# Side-chain requirements of a nanobody against an IS402-like domain

The starting design was a 126-residue nanobody (VHH), modelled with all three CDR loops against a largely helical site on an insertion element IS402-like domain-containing protein from Candidatus Roizmanbacteria.

Target sequence, possibly a single domain: MYDITKLVSKKVFEKLIKLLPTPKQQRRGRKRIGKKALLNGILQVLVNGVVWRKVTYCGCGYASCWRYFQELQRRGKLKLI

Starting nanobody: EVQLVESGGGLVQAGDSLRLSCTASGRTFSINFTAWFRQAPGKEREFVSVINWFVGRTDYADSVRGRFSISADSAKNTVYLQMNSLKPEDTAVYYCAVALAGYGSNRRRPSPYDHWGQGTQVTVSS

Predicted starting complex, target first:
Amino acid sequence: MYDITKLVSKKVFEKLIKLLPTPKQQRRGRKRIGKKALLNGILQVLVNGVVWRKVTYCGCGYASCWRYFQELQRRGKLKLI
Amino acid sequence: EVQLVESGGGLVQAGDSLRLSCTASGRTFSINFTAWFRQAPGKEREFVSVINWFVGRTDYADSVRGRFSISADSAKNTVYLQMNSLKPEDTAVYYCAVALAGYGSNRRRPSPYDHWGQGTQVTVSS
């Protein structure tokens, strides 16, 4: 998995994991995608400015990260980041 | 859709200060970066400064580093460019531009920015 300490502190990452809602898309996939993988990809985008298709090593596909980001936006949860 | 309105331009003398504002409206929730570019007559649009809304990280062109300061007020959806110690070489139309999350990587170039303001004129006389 991409080294999250290059993006945020461990304390901030662990806090975000606890605060953010369970991803809705767990119902669609056979494989459970945890918040750690999704947040890793989202933080690559937000901190480093990468395009969604270039998110790598986050433990899931970039499309899953993008969908979770959109869910967070709709629920007003982007403020927590 | 995102709309951007710049303000704060004007005519000043060398050594003066100005503060430019860029206020975003519409669907602003995905804005990741806001940048200032400027364009002098007969020249290409050049990068001035950028701020990352989520982490507060900033960057500046070498020609303005130490004189200009970029900041954000999320309550007002507004980014400011404080321009101190202005020089005649700073004369240009200043544009703000936004890049949405996940849409661009080279923030010093115009290409990742998909929404632009109409620009505000800054003229610095000697």

Numbering runs sequentially along each chain and follows no antibody scheme. All structures and effects on binding described here were predicted computationally, and none was measured.

In CDR1, S30 hydrogen-bonded to target Q73, F33 rested on target G49, and N32 lay against target L46 while bonding to its backbone. In CDR2, N52 bonded to that backbone too, and F54 and V55 covered target L46 and V47, respectively. CDR3 made main-chain hydrogen bonds from A101 and G102 to target W52, with A101 also against target F69 and R107 bonded to the backbone of target N48. Each candidate was made from the best design so far, the incumbent, and compared with it.

## The Q73 edge and the CDR3 contact

The first candidate carried F29D in CDR1 and came out ahead in the prediction, becoming the incumbent. The phenylalanine had only grazed target Q73 and L78, whereas aspartate packed against both and hydrogen-bonded to Q73. Binder S30 gave up its own bond to Q73 and settled against target F69. A short hydrogen-bond acceptor apparently suited the glutamine's amide better than an aromatic ring.

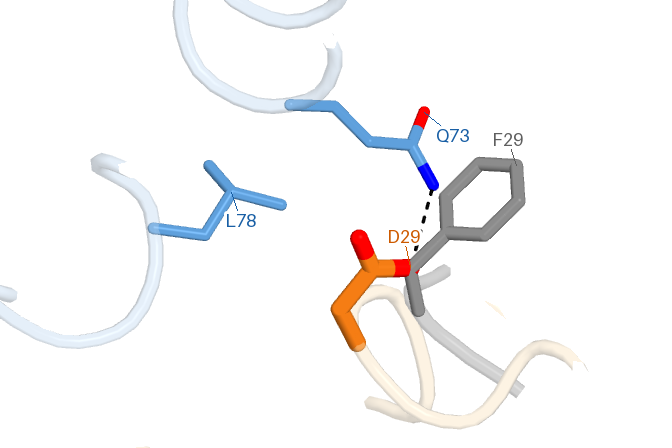
F29D beside target Q73 and L78, with the old side chain in gray, the new one in orange and target residues in blue. Each close-up shows one of several predicted models, with close polar atoms joined by dashes; the text counts only contacts that most of the models share.

D29L with Y103L fell far behind, and no reliable binding pose emerged. Leucine could not keep the aspartate's bond to target Q73, while in CDR3 it replaced a tyrosine lying loosely by target V51, W52 and W66. Either change could have been responsible.

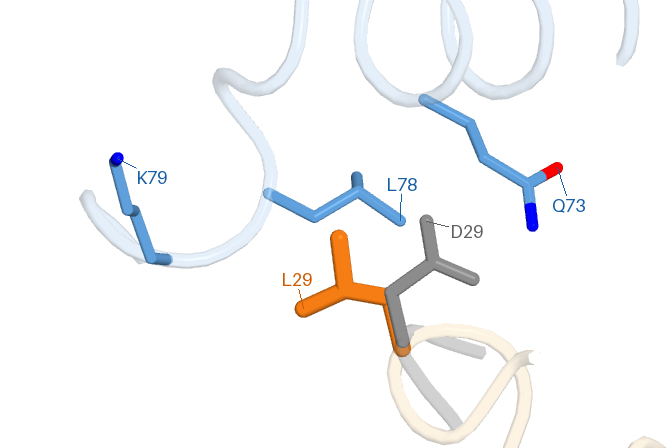
D29L superposed on the incumbent's pose, near target Q73, L78 and K79.

Y103L alone also finished far behind, without a dependable pose. It was thus sufficient for the previous loss, leaving the effect of D29L unknown. Despite its light contact, the tyrosine may have supplied a ring or hydroxyl suited to the target's tryptophans.

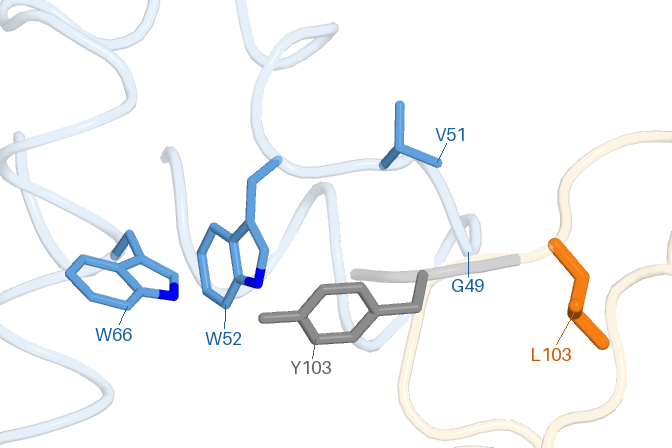
Y103L superposed on the incumbent's pose, near target V51, W52 and W66.

G104D put the next candidate far behind. Like glycine, aspartate only brushed target G49 and V51. Binder R107 lost its bond to the backbone of target N48, but N32 bonded to the backbone of target V45, Y103 bonded to target W66, and V55 packed on target V47. These contacts did not explain the loss, although a charge may have been poorly accommodated at this position.

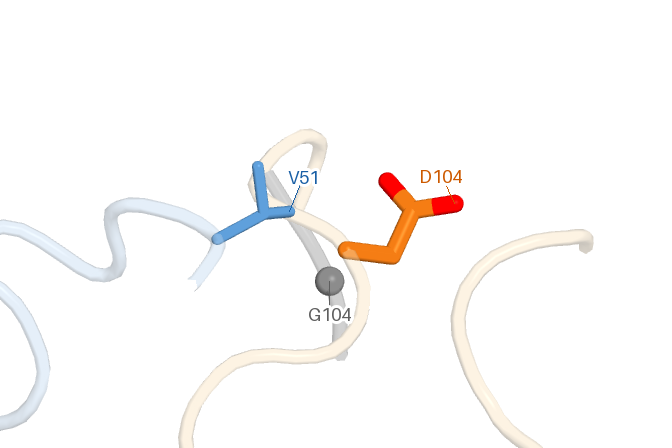
G104D beside target V51.

Combining G102Y and Y103K left the design far behind, with its placement uncertain. A bulky side chain at 102 could have disturbed the glycine's main-chain pairing with target W52, while lysine removed the neighbouring aromatic ring. Their effects could not be separated.

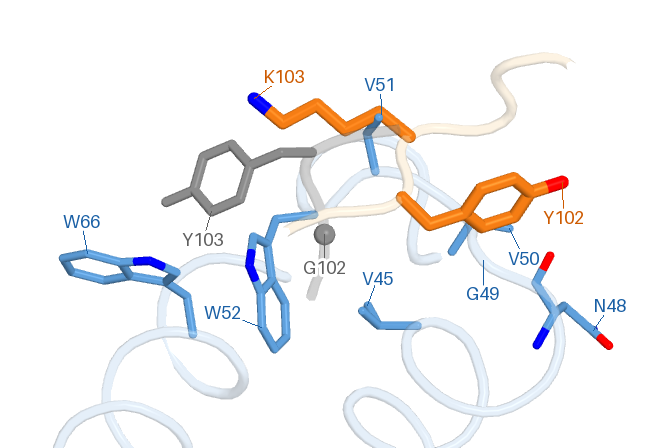
G102Y and Y103K superposed on the incumbent's pose, near target V50, V51, W52 and W66.

The pair G102D and G104N came out far behind and yielded no trustworthy pose. Both mutations replaced CDR3 glycines, one paired with target W52 and the other skirting target G49 and V51. Polar side chains may have crowded this close approach, though neither was tested alone.

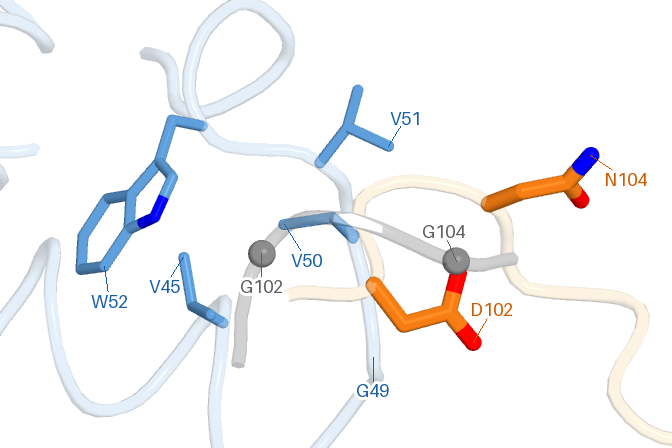
G102D and G104N superposed on the incumbent's pose, near target G49, V51 and W52.

## The surface around target L46 and V47

F54R in CDR2 ranked far behind the incumbent, and the model could not settle on a pose. The phenylalanine had packed against target L46 and I81. A charged guanidinium group was presumably a poor substitute on this hydrophobic patch.

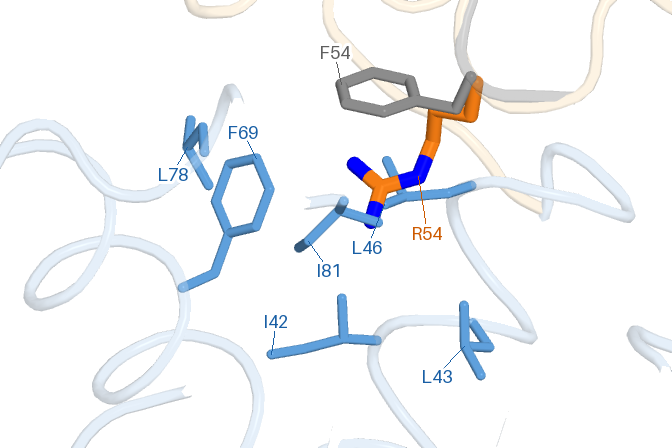
F54R superposed on the incumbent's pose, near target L43, L46 and I81.

With N32W in CDR1, the prediction dropped far behind and offered no convincing complex. Asparagine had fitted against target L46 and bonded to its backbone. The much larger indole probably exceeded the available space.

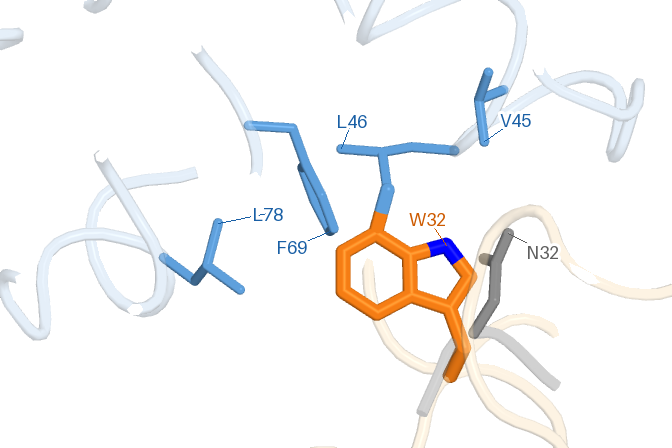
N32W near target V45, L46, F69 and L78.

R57F together with Y103K came out far behind, again lacking a reliable pose. R57 in CDR2 had only skimmed target V47 and N48. The removal of Y103 echoed earlier losses, but a contribution from R57F could not be excluded.

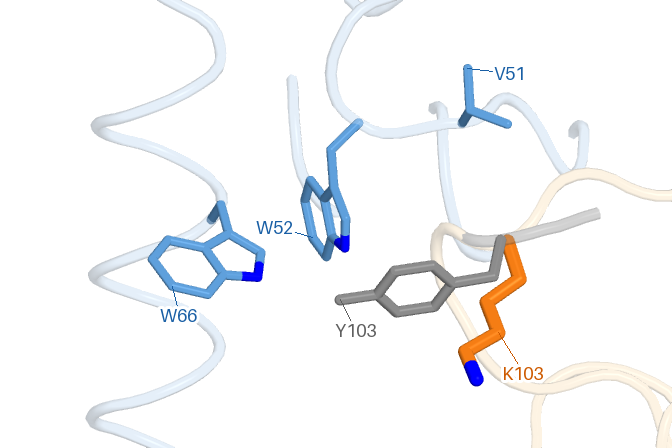
Y103K near target V51, W52 and W66.

N52P in CDR2 fell far behind, with no secure placement. The asparagine had hydrogen-bonded to the backbone of target L46 and V47. Proline could donate no such bonds and might also have distorted the loop.

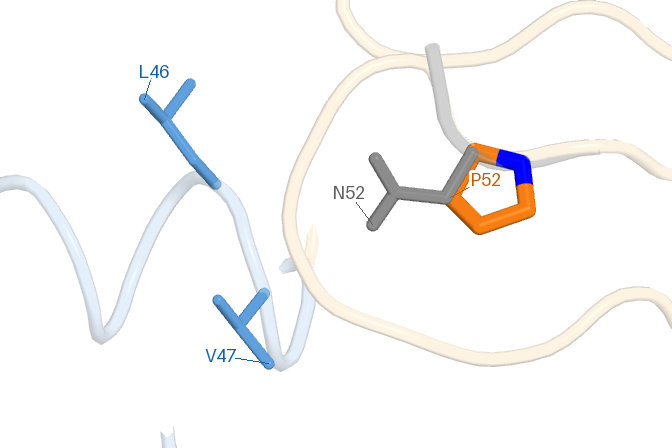
N52P superposed on the incumbent's pose, near target L46 and V47.

The CDR1 mutation F33Y left its candidate far behind and without a well-defined pose. The phenylalanine had rested on target G49, where the absence of a side chain allows a ring to approach closely. The added hydroxyl may have lacked room or a bonding partner.

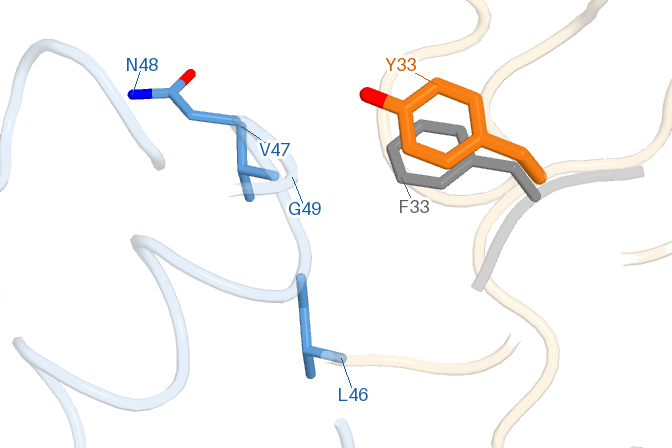
F33Y near target L46, V47, N48 and G49.

N52V likewise finished far behind. A pose survived, but valine made only glancing contact with target L46 and V47, and a new bond from binder N32 to the backbone of target V45 did not compensate. Together with N52P, this suggested that the position needed a polar group able to reach the target's main chain.

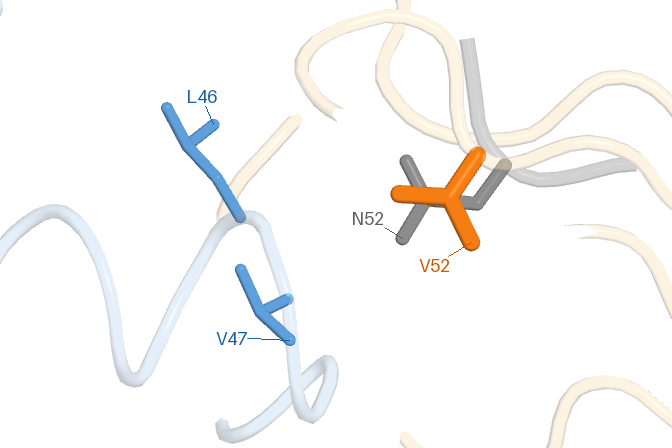
N52V beside target L46 and V47.

## CDR1 and the flanks of the site

D29N with G102E came out far behind, and no credible pose was found. Asparagine could in principle still have bonded to target Q73, whereas glutamate added bulk and charge at the main-chain contact with target W52. Suspicion therefore fell on position 102, but the mutations were not separated.

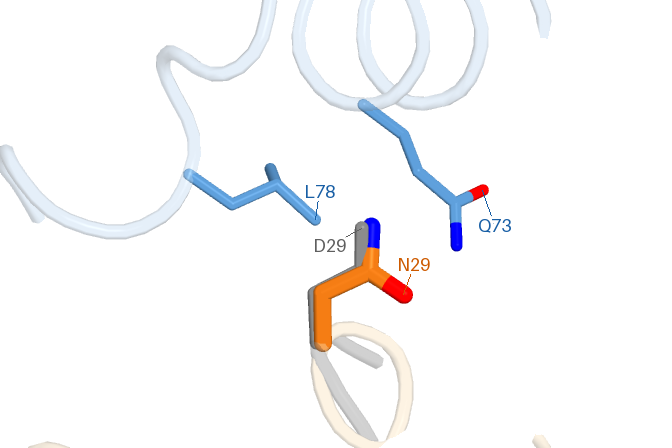
D29N superposed on the incumbent's pose, near target Q73 and L78.

G104A with S105D moved ahead in the prediction and became the incumbent. Alanine stayed in light contact with target G49 and V51, while aspartate packed on V51, where serine had merely grazed G49. Binder R27 gained a bond to target Q73, Y103 bonded to target W66, V55 packed on target V47, and R107 lost its bond to target N48. Those last three changes had also accompanied G104D, so they could not by themselves explain the gain. Neither mutation could be credited alone, but glycine was evidently not essential at 104.

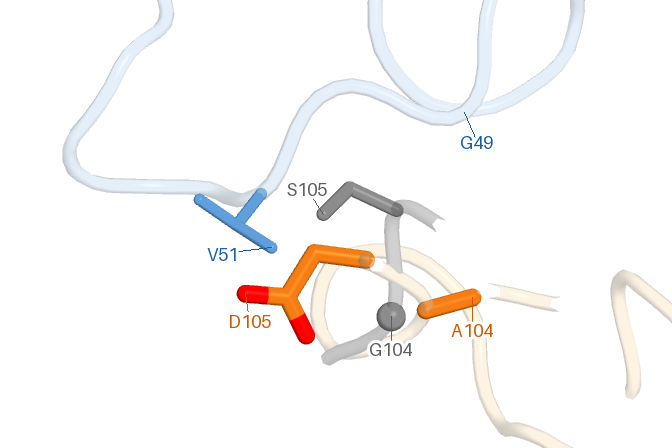
G104A and S105D beside target G49 and V51.

N32L came out ahead and was carried forward in turn. Leucine kept the packing against target L46 but gave up the bond to its backbone, and binder N52 lost its bond to target V47. A well-fitting hydrophobic side chain seemed to be worth more here than the polar contact.

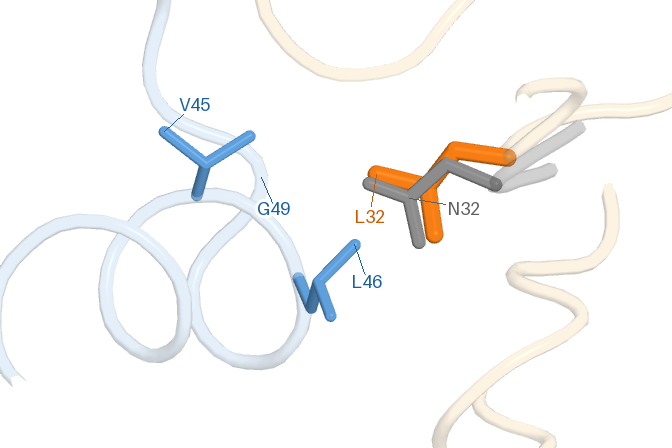
N32L near target V45, L46 and G49.

L32I fell far behind the new incumbent. Isoleucine still packed on target L46, so the contacts offered no explanation. Branching nearer the backbone may have altered the fit or the conformation of CDR1, implying that shape mattered as well as hydrophobicity.

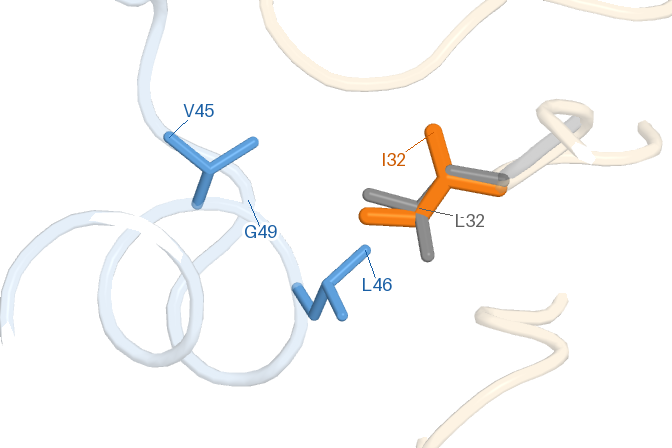
L32I near target V45, L46 and G49.

P112D in CDR3 finished about level and was not retained. Neither proline nor aspartate made lasting contact with the target, consistent with a position outside the interface.

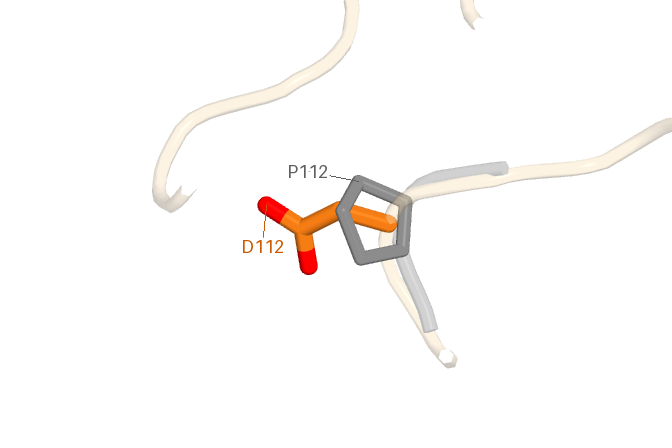
P112D, with no target residue close enough to be drawn.

R57K also drew roughly level, leaving the incumbent in place. In that design, arginine hydrogen-bonded to the backbone of target V47, whereas lysine made no persistent contact. The bond therefore appeared to contribute little.

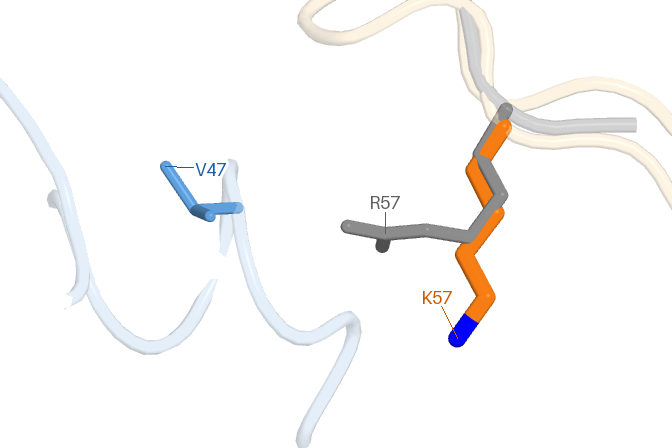
R57K near target V47.

## The interface as a whole

The best design combined F29D, N32L, G104A and S105D. It came out far ahead of the starting nanobody in the prediction, with a confidently modelled interface.

Final sequence: EVQLVESGGGLVQAGDSLRLSCTASGRTDSILFTAWFRQAPGKEREFVSVINWFVGRTDYADSVRGRFSISADSAKNTVYLQMNSLKPEDTAVYYCAVALAGYADNRRRPSPYDHWGQGTQVTVSS

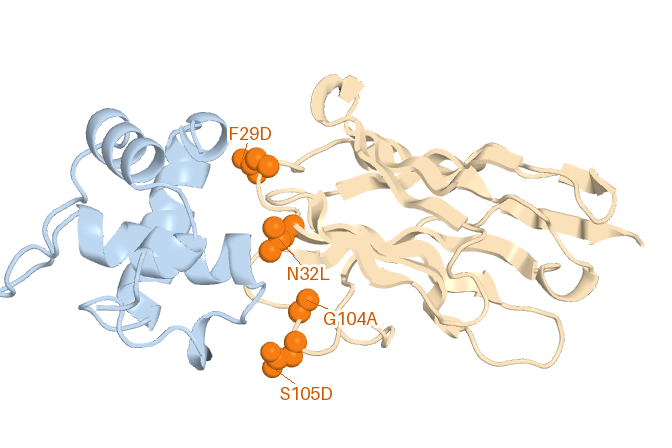
The final complex, with the target in pale blue, the binder in pale orange and side chains that differ from the start as orange spheres.

The predictions favored hydrophobic packing around target L46, bordered by specific polar contacts. Leucine was the best residue tried at binder position 32, while F54 covered target L43, L46, V47 and I81, and F33 lay on target G49. Within this surface, N52 supplied a hydrogen bond to the backbone of target L46, and at its edge the short, polar D29 engaged target Q73.

In CDR3, the favored arrangement kept A101 and G102 bonded through their main chains to target W52, with the ring of Y103 on W52 and its hydroxyl available to target W66. A small residue at 104 went with an aspartate at 105, which in the final model packed on target V51 and formed a salt bridge with target K54.

The predictions argued against tryptophan or isoleucine at 32, tyrosine at 33, proline or valine at 52, arginine at 54, leucine at 103 and aspartate at 104. Replacing G102 also looked risky, although it was tested only alongside other mutations. Lysine at 57 and aspartate at 112 were tolerated but brought no predicted benefit.